Client: My target is a Streptomyces type II toxin-antitoxin toxin of the RelE/ParE family: MAYRIAYASQAETARRRLPAPRRSALDKAMKSTIGTNPYGHGSVEAKPGERDYREATVPSADAIVVYYISAPDVLTITAVKLITF

My starting design is an antibody Fv: VH: EVQLVQSGAEVKKPGESLKISCKGSGYTFTDHSIGWVRQMPGKGLEWMGDIILEDSFTTYSEKFKVQVTISADKSISTAYLQWSSLKASDTAMYYCARGMYDEKGSYLFIYEYWGQGTLVTVSS VL: DIVMTQTPLSLSVTPGQPASISCRSSQSLYNKYYNGFLHWYLQKPGQSPQLLIYKVSNRASGVPDRFSGSGSGTDFTLKISRVEAEDVGVYYCSQEFDVPLTFGQGTKVEIK

In silico complex, binder last:
Amino acid sequence: MAYRIAYASQAETARRRLPAPRRSALDKAMKSTIGTNPYGHGSVEAKPGERDYREATVPSADAIVVYYISAPDVLTITAVKLITF
Amino acid sequence: EVQLVQSGAEVKKPGESLKISCKGSGYTFTDHSIGWVRQMPGKGLEWMGDIILEDSFTTYSEKFKVQVTISADKSISTAYLQWSSLKASDTAMYYCARGMYDEKGSYLFIYEYWGQGTLVTVSS
Amino acid sequence: DIVMTQTPLSLSVTPGQPASISCRSSQSLYNKYYNGFLHWYLQKPGQSPQLLIYKVSNRASGVPDRFSGSGSGTDFTLKISRVEAEDVGVYYCSQEFDVPLTFGQGTKVEIK
């Protein structure tokens, strides 16, 4: 099952401040990890009790992402916060 | 030597437009970002937003997003802060500052070099 | 917006004595792998701000080693091991964790 990745304004702002190669690496990593299994890949609940509001480290992009998972029939992950190092 | 030289002090009336400038020298202007910081009289620092000069991508504090425009003219190594209609509450010192560019090529919100400031006074 | 709270707001120090400034954020600036989103600026009287400490503990170019920064999560500290006359001014912490960037309200350091 493959999820579509969308970026909210803060996450898109941070993404745009990356150099193009690093931005491409982030996009690829998001699709191949969180996009295939948004509950896996070492992700945790970003807020206790909110299963579909998650935080994950994306090591290949030196980034942490906070995201929402949509209802099952929408198949969309919305990144709302992106922290890069 | 890296320098940011800002335009001179301004005295304006409410409703007037204003564009203040920040000219960078001593470095490759398009390799960095320029941020704008407001300091109201007797108050602390407020980040207004910044611009990545390579592609003119702007990021605004939501507080200032509808009130000001941040822009640049790369051909003369100059960034701008602009109001279409000034208010008395815009009376403040305005600083430009150059952002760090880290070893991974990311534009950081860490400001190494600062302009001398432009005092804007808006009164009737 | 992340609120940055500095204590004390004013500090009067005898020359040669240490000083310590606390900065607390309304939310954690920490992630599992990185704690470098807190910076310090100094604004000397009549001058523009200058970068003092970046990424919690790194001194900016030309900053004496009597200045040190530490902390993580929500609690950060700037220390001046021996205050000198040239250290007077207003110290601001700032966070880079989230947009908009926010500053603490400032700590005015004076000589007794």
């Amino acid at each position: 099952m493959a999820y579509r990745i969308a970026y909210a304004s803060q996450a898109e702002t941070a993404r745009r401040r990356l150099p193009a190669p690093r931005r491409s690496a982030l996009d690829k990593a998001m699709k191949s990890t969180i996009g295939t299994n948004p509950y896996g890949h070492g992700s945790v609940e970003a807020k206790p009790g909110e299963r579909d509001y998650r935080e994950a480290t994306v090591p290949s992009a030196d980034a942490i992402v906070v995201y929402y998972i949509s209802a099952p029939d929408v198949l969309t992950i919305t990144a709302v916060k992106l922290i890069t190092f | 030597e890296v320098q940011l030289v800002q335009s001179g002090a301004e005295v304006k009336k409410p409703g007037e437009s204003l564009k203040i400038s920040c000219k960078g020298s001593g470095y490759t202007f398009t390799d960095h970002s320029i941020g704008w910081v407001r300091q109201m009289p007797g108050k602390g620092l407020e980040w207004m937003g910044d611009i990545i000069l390579e592609d003119s991508f702007t990021t605004y504090s939501e507080k200032f997003k509808v009130q000001v425009t941040i822009s640049a003219d790369k051909s003369i190594s100059t960034a701008y802060l602009q109001w279409s209609s000034l208010k008395a509450s815009d009376t403040a010192m305005y600083y430009c500052a150059r952002g760090m560019y880290d070893e991974k090529g990311s534009y950081l919100f860490i400001y190494e070099y600062w302009g001398q400031g432009t005092l804007v006074t808006v009164s009737s | 917006d992340i609120v940055m709270t500095q204590t004390p707001l004013s500090l009067s120090v005898t020359p040669g004595q240490p000083a310590s400034i606390s900065c607390r954020s309304s939310q954690s600036l920490y992630n599992k792998y990185y704690n470098g989103f807190l910076h310090w600026y100094l604004q000397k009287p009549g001058q523009s701000p200058q970068l003092l400490i970046y990424k919690v503990s790194n001194r900016a170019s030309g900053v004496p080693d009597r200045f040190s920064g530490s902390g993580s999560g929500t609690d950060f500290t700037l220390k001046i091991s021996r205050v000198e006359a040239e250290d007077v001014g207003v110290y601001y912490c700032s966070q880079e964790f989230d947009v908009p960037l926010t500053f603490g309200q400032g700590t005015k350091v004076e000589i007794k």

How does it sit?

Consultant: Every structure and outcome here comes from computational prediction rather than measurement. Numbering is sequential along each chain.

The heavy chain surrounds a target helix. Heavy-chain Asp50 forms a salt bridge with target Arg17, with heavy-chain Ile52, Tyr107 and Phe109 gathered around it. Heavy-chain Asp55 pairs with target Arg16. The light chain covers target strand residues Ile64, Lys81 and Ile83, plus the terminal Phe85.

Client: With heavy-chain Asp50Thr/light-chain Phe37Leu, does the binder become less sticky?

Consultant: Yes, it is predicted to be less sticky, so the start remains our baseline. Threonine lacks the charge that pairs with target Arg17, and leucine replaces a ring against target Ile83. The variant cannot be placed reliably, and either change could be responsible.

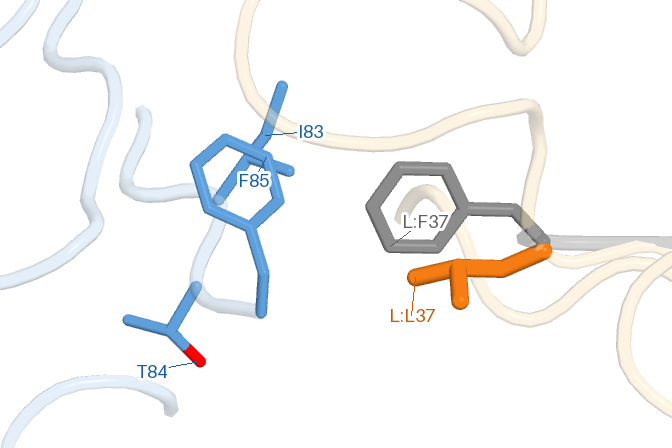
Light-chain Phe37Leu is overlaid on the earlier pose, with the old side chain gray, the new one orange, and target Ile83, Thr84 and Phe85 blue. The close-ups each come from a single predicted structure, whose polar contacts are dashed; the discussion ignores those that don't recur across predictions.

Client: How should heavy-chain Phe109Asp/light-chain Phe37Val rank?

Consultant: Below the baseline in predicted binding. The rings against target Arg17 and Ile83 both go. Aspartate might seem a natural partner for arginine, but lost packing may matter more, and there is no dependable structure to tell us.

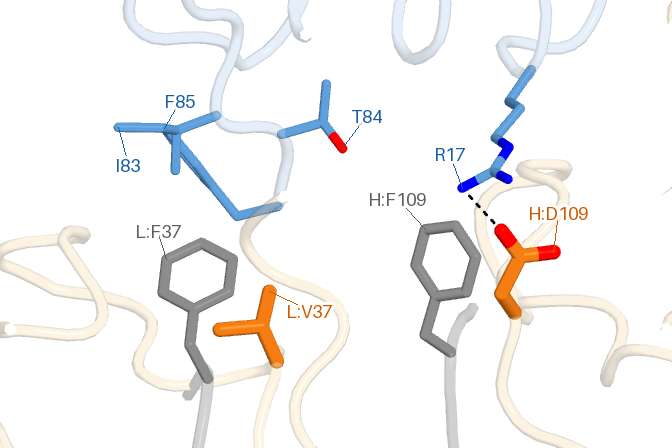
Heavy-chain Phe109Asp/light-chain Phe37Val is shown with target Arg17 and Ile83.

Client: Does heavy-chain Ser106Thr/light-chain Tyr33Phe weaken the interaction?

Consultant: No, the modelled interaction tightens, and this becomes the baseline. In CDR-H3, threonine keeps serine's hydrogen bond to target Arg22 and adds contact with target Leu18. In CDR-L1, tyrosine only grazes target Thr57, whereas phenylalanine settles against target Thr57, Ile64 and Phe85. Heavy-chain Leu108 also gains a backbone hydrogen bond to target Arg17. Both changes plausibly improve nonpolar fit.

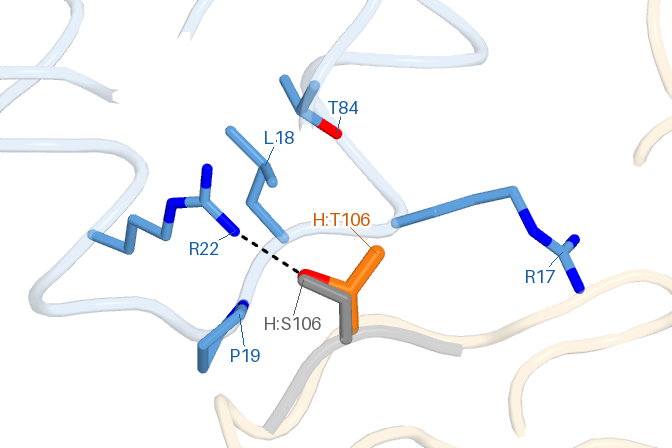
Heavy-chain Ser106Thr is shown with target Arg17, Leu18 and Arg22.

Client: Is heavy-chain Leu108Ile/light-chain Phe97Gly likely to harm binding?

Consultant: No, it is predicted to be neutral, and the baseline stays. Isoleucine loses that backbone bond to target Arg17, glycine gives up CDR-L3 packing against target Lys81 and Ile83, and heavy-chain Thr106 loses its bond to target Arg22. The contacts do not explain why this is tolerated.

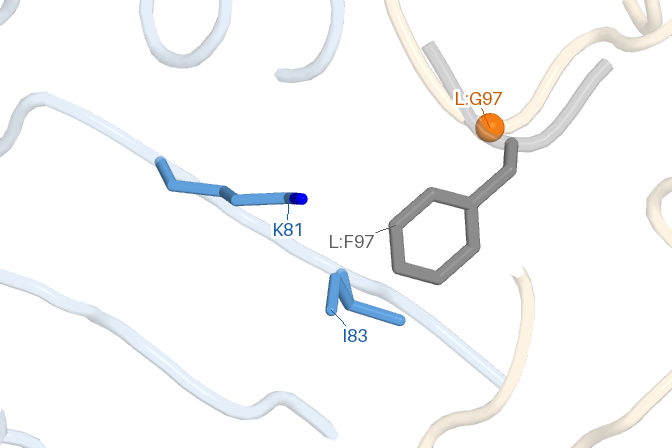
Light-chain Phe97Gly is shown with target Lys81 and Ile83.

Client: Would heavy-chain Ser33Gln/Tyr107Met bind better or worse?

Consultant: About the same, by prediction, so neither is kept. Glutamine, like serine, only brushes target Arg17. Methionine preserves tyrosine's packing and backbone-to-backbone bond with that arginine, suggesting the ring is dispensable. Elsewhere, packing shifts along the helix while polar links to target Asp62 and Arg22 disappear.

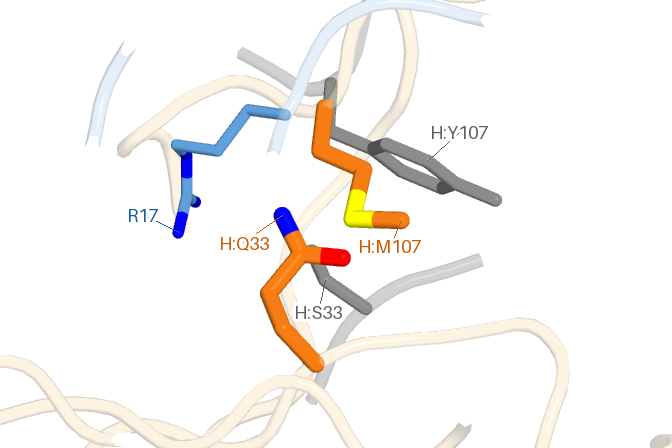
Heavy-chain Ser33Gln/Tyr107Met is shown with target Arg17.

Client: Does heavy-chain Ser33Glu/Phe57Tyr/Phe109Asp with light-chain Phe33Met make it less sticky?

Consultant: Yes, far less sticky in the prediction, with no trustworthy placement. Three packing rings are altered: heavy-chain Phe57 against target Thr13 and Arg16, heavy-chain Phe109 against target Arg17, and light-chain Phe33 against the patch around target Ile64. Phe109Asp now features in two setbacks, though never alone.

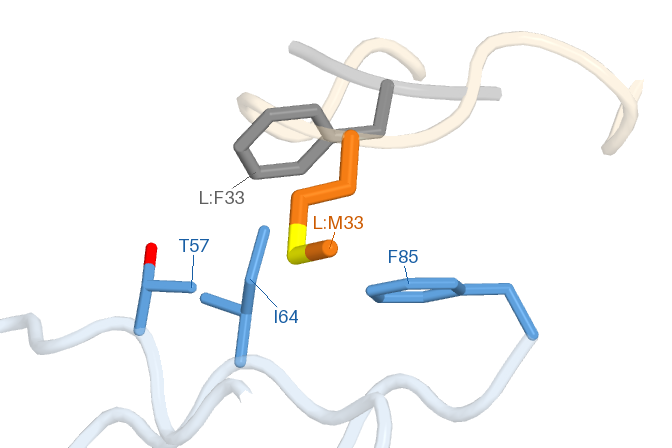
Light-chain Phe33Met is shown with target Thr57, Ile64 and Phe85.

Client: Where does heavy-chain Asp50Trp/light-chain Asp98Ser rank?

Consultant: Far below the baseline in computed binding, and its position is uncertain. Light-chain Asp98 only skims target Gln10 and Lys81, so I suspect the bulky, neutral tryptophan, which cannot replace the salt bridge to target Arg17.

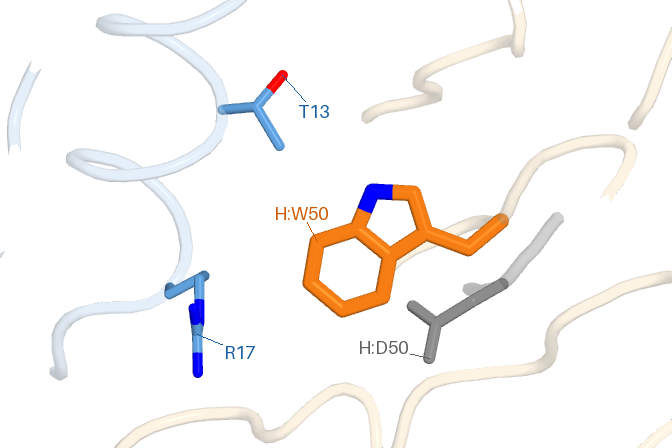
Heavy-chain Asp50Trp is shown with target Thr13 and Arg17.

Client: Does heavy-chain Asp50Glu/Gly105Asp weaken the interaction?

Consultant: Yes, the predicted weakening is large, and no reliable arrangement emerges. Glutamate keeps the charge, but its extra length may spoil the pairing with target Arg17. Alternatively, glycine, lying lightly against target Arg17 and Pro19, may allow a loop shape that aspartate disfavors.

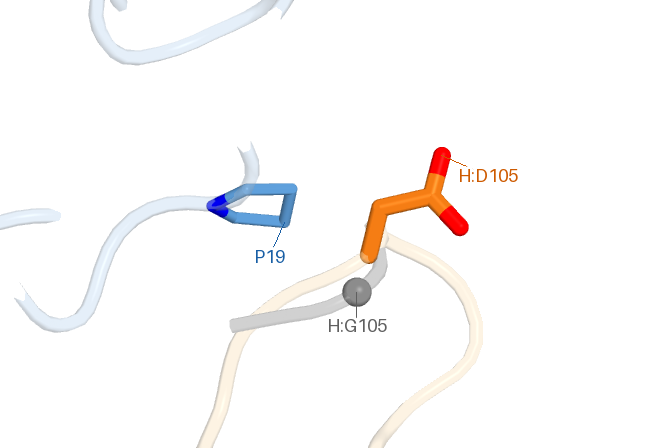
Heavy-chain Gly105Asp is shown with target Pro19.

Client: Is heavy-chain Lys104His/light-chain Asn31Trp likely to be harmful?

Consultant: No, it is expected to be neutral, so the baseline holds. Histidine loses lysine's salt bridge to target Asp62 and hydrogen bond to the target Phe85 backbone. Tryptophan extends asparagine's contacts with target Ile64 and Ile83 to Glu55, Val66 and Lys81, while neighboring light-chain rings lose some packing. Gains and losses may cancel.

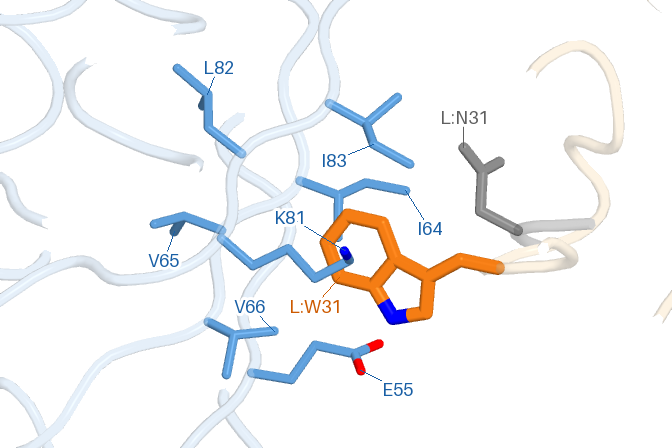
Light-chain Asn31Trp is shown with target Glu55, Ile64, Val66, Lys81 and Ile83.

Client: Would heavy-chain Phe57Glu/Lys104Val bind better or worse?

Consultant: Far worse, the prediction says, leaving no clear binding geometry. Glutamate removes the ring against target Thr13 and Arg16, and valine cannot make lysine's polar bonds. The previous step tolerates losing that lysine, which points tentatively to the ring.

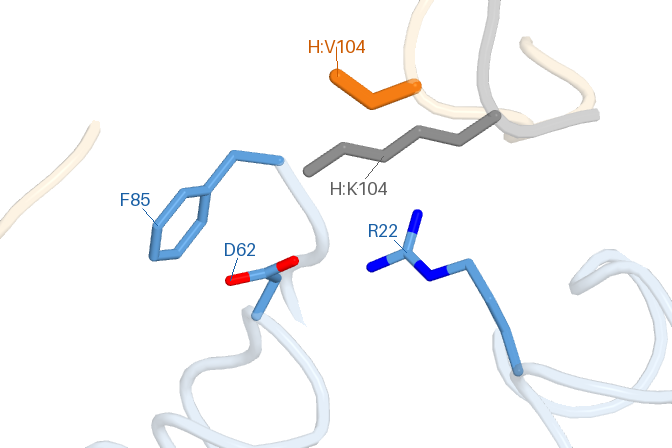
Heavy-chain Lys104Val is shown with target Arg22, Asp62 and Phe85.

Client: With heavy-chain Asp50Asn/Thr59Tyr/Tyr107Gly and light-chain Phe33Tyr, is it less sticky?

Consultant: Yes, it is computed to be much less sticky. Target Arg17 loses both a charged partner and a packing side chain, a larger residue replaces the threonine against target Thr13, and light-chain position 33 regains its hydroxyl. Without a credible structure or separate changes, the cause stays open.

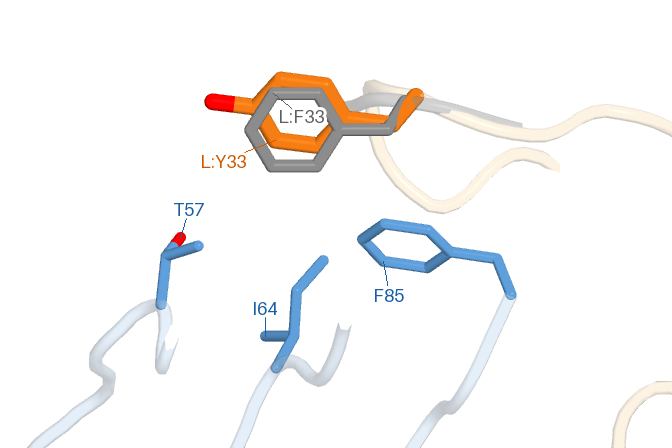
Light-chain Phe33Tyr is overlaid on the earlier pose beside target Thr57, Ile64 and Phe85.

Client: How should light-chain Asn31Ile/Val99Leu rank?

Consultant: Far above the baseline in predicted binding, so both carry forward. Isoleucine meets target Ile64 and Ile83 as asparagine does, but probably suits their nonpolar surfaces better. In CDR-L3, valine scarcely reaches target Thr13, while the longer leucine rests against target Thr13 and Gln10, its backbone hydrogen-bonding to the latter. Light-chain Lys32 gains packing against target Glu55, although light-chain Phe33 and Phe97 lose some of theirs.

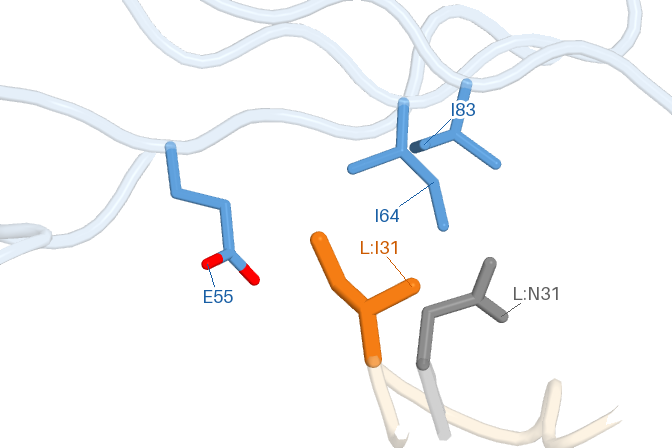
Light-chain Asn31Ile is shown with target Glu55, Ile64 and Ile83.

Client: Does heavy-chain Ser33Thr/Gly105Thr with light-chain Lys32Arg/Asp98Phe weaken the interaction?

Consultant: Yes, the modelled interaction weakens greatly. Heavy-chain position 33 stays marginal, and heavy-chain Thr105 gains contact with target Thr84 and Phe85. Arginine keeps lysine's salt bridge to target Glu55 and adds hydrogen bonds. However, the baseline's salt bridges from light-chain Asp98 to target Lys81 and from heavy-chain Lys104 to target Asp62 vanish, as does heavy-chain Phe57's contact with target Thr13. Those losses may outweigh the additions.

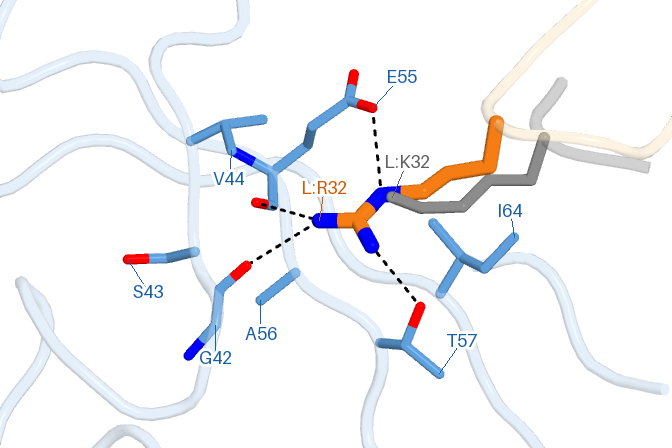
Light-chain Lys32Arg is shown with target Gly42, Glu55, Ala56, Thr57 and Ile64.

Client: Is heavy-chain Tyr101Val with light-chain Tyr30Lys/Lys32Gly/Phe37Leu likely to be harmful?

Consultant: No, it is predicted to be beneficial and becomes the baseline. The first two positions have no consistent target contact before or after. Glycine surrenders the salt bridge to target Glu55, yet light-chain Ile31 gains packing against target Lys81, and light-chain Phe33 against target Ile64 and Phe85. Perhaps a more flexible CDR-L1 seats better. Leucine retains the contact with target Ile83, which casts suspicion on heavy-chain Asp50Thr in the first step.

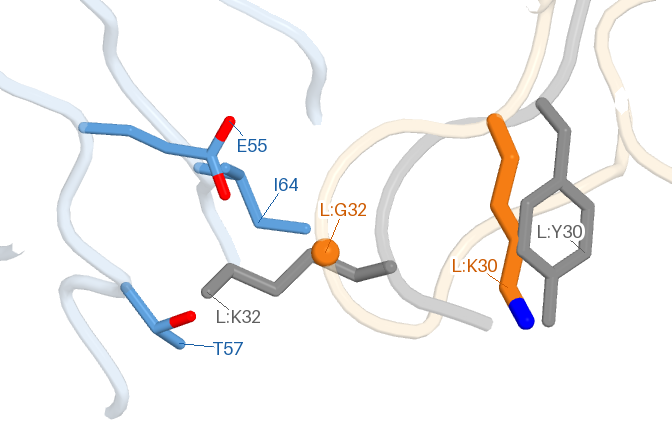
Light-chain Tyr30Lys/Lys32Gly is shown with target Glu55, Thr57 and Ile64.

Client: Would heavy-chain Asp55Lys/Lys104Asp bind better or worse?

Consultant: Worse, by prediction, so it is dropped. The new lysine trades a salt bridge with target Arg16 for hydrogen bonds to the target backbone, and sits near positively charged target Arg23. The new aspartate turns a like-charge approach to target Arg22 into a salt bridge, but forfeits the bonds to target Asp62 and Phe85. Heavy-chain Thr106 also loses its bond to target Arg22. The trade appears to cost more than it returns.

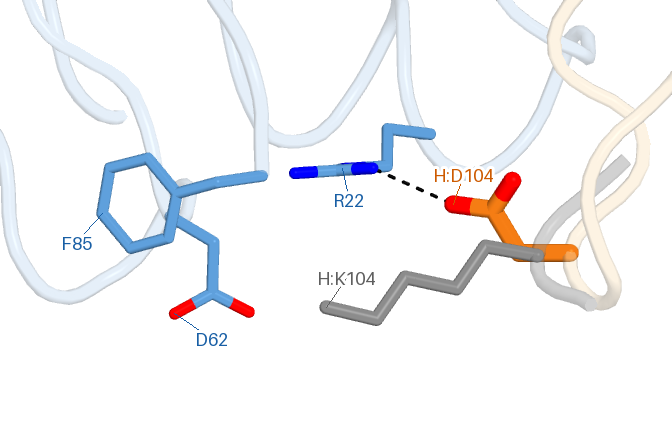
Heavy-chain Lys104Asp is shown with target Arg22, Asp62 and Phe85.

Client: Which design is best overall?

Consultant: The one carrying heavy-chain Tyr101Val/Ser106Thr and light-chain Tyr30Lys/Asn31Ile/Lys32Gly/Tyr33Phe/Phe37Leu/Val99Leu. Its interface is confidently modelled, and its predicted binding is far better than the start's: VH: EVQLVQSGAEVKKPGESLKISCKGSGYTFTDHSIGWVRQMPGKGLEWMGDIILEDSFTTYSEKFKVQVTISADKSISTAYLQWSSLKASDTAMYYCARGMVDEKGTYLFIYEYWGQGTLVTVSS VL: DIVMTQTPLSLSVTPGQPASISCRSSQSLKIGFYNGLLHWYLQKPGQSPQLLIYKVSNRASGVPDRFSGSGSGTDFTLKISRVEAEDVGVYYCSQEFDLPLTFGQGTKVEIK

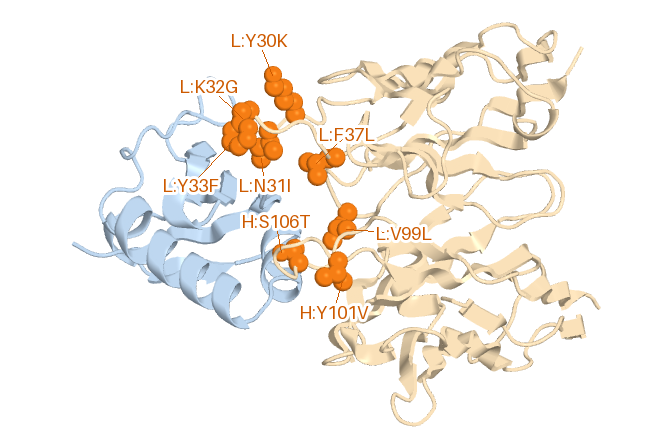
The whole final complex shows the target in pale blue and the binder in pale orange, with side chains that differ from the start as orange spheres.

Client: What does this target want from a binder?

Consultant: At the helix, the predictions favor aspartates at heavy-chain 50 and 55 for target Arg17 and Arg16, flanked by phenylalanines at heavy-chain 57 and 109, with light-chain Leu99 reaching target Thr13. Heavy-chain Thr106 offers both a hydroxyl and nonpolar contact, while heavy-chain 107 seems to accept either tyrosine or methionine.

Across target Ile64, Ile83 and Phe85, they favor hydrophobic side chains at light-chain 31, 33, 34 and 37, with light-chain Asp98 pairing with target Lys81 alongside.

Because changes always come in groups, these preferences are inferences. The predictions argue against replacing heavy-chain Asp50, even with glutamate, against swapping the helix-facing rings for acids, and against assuming that extra contacts make up for lost salt bridges.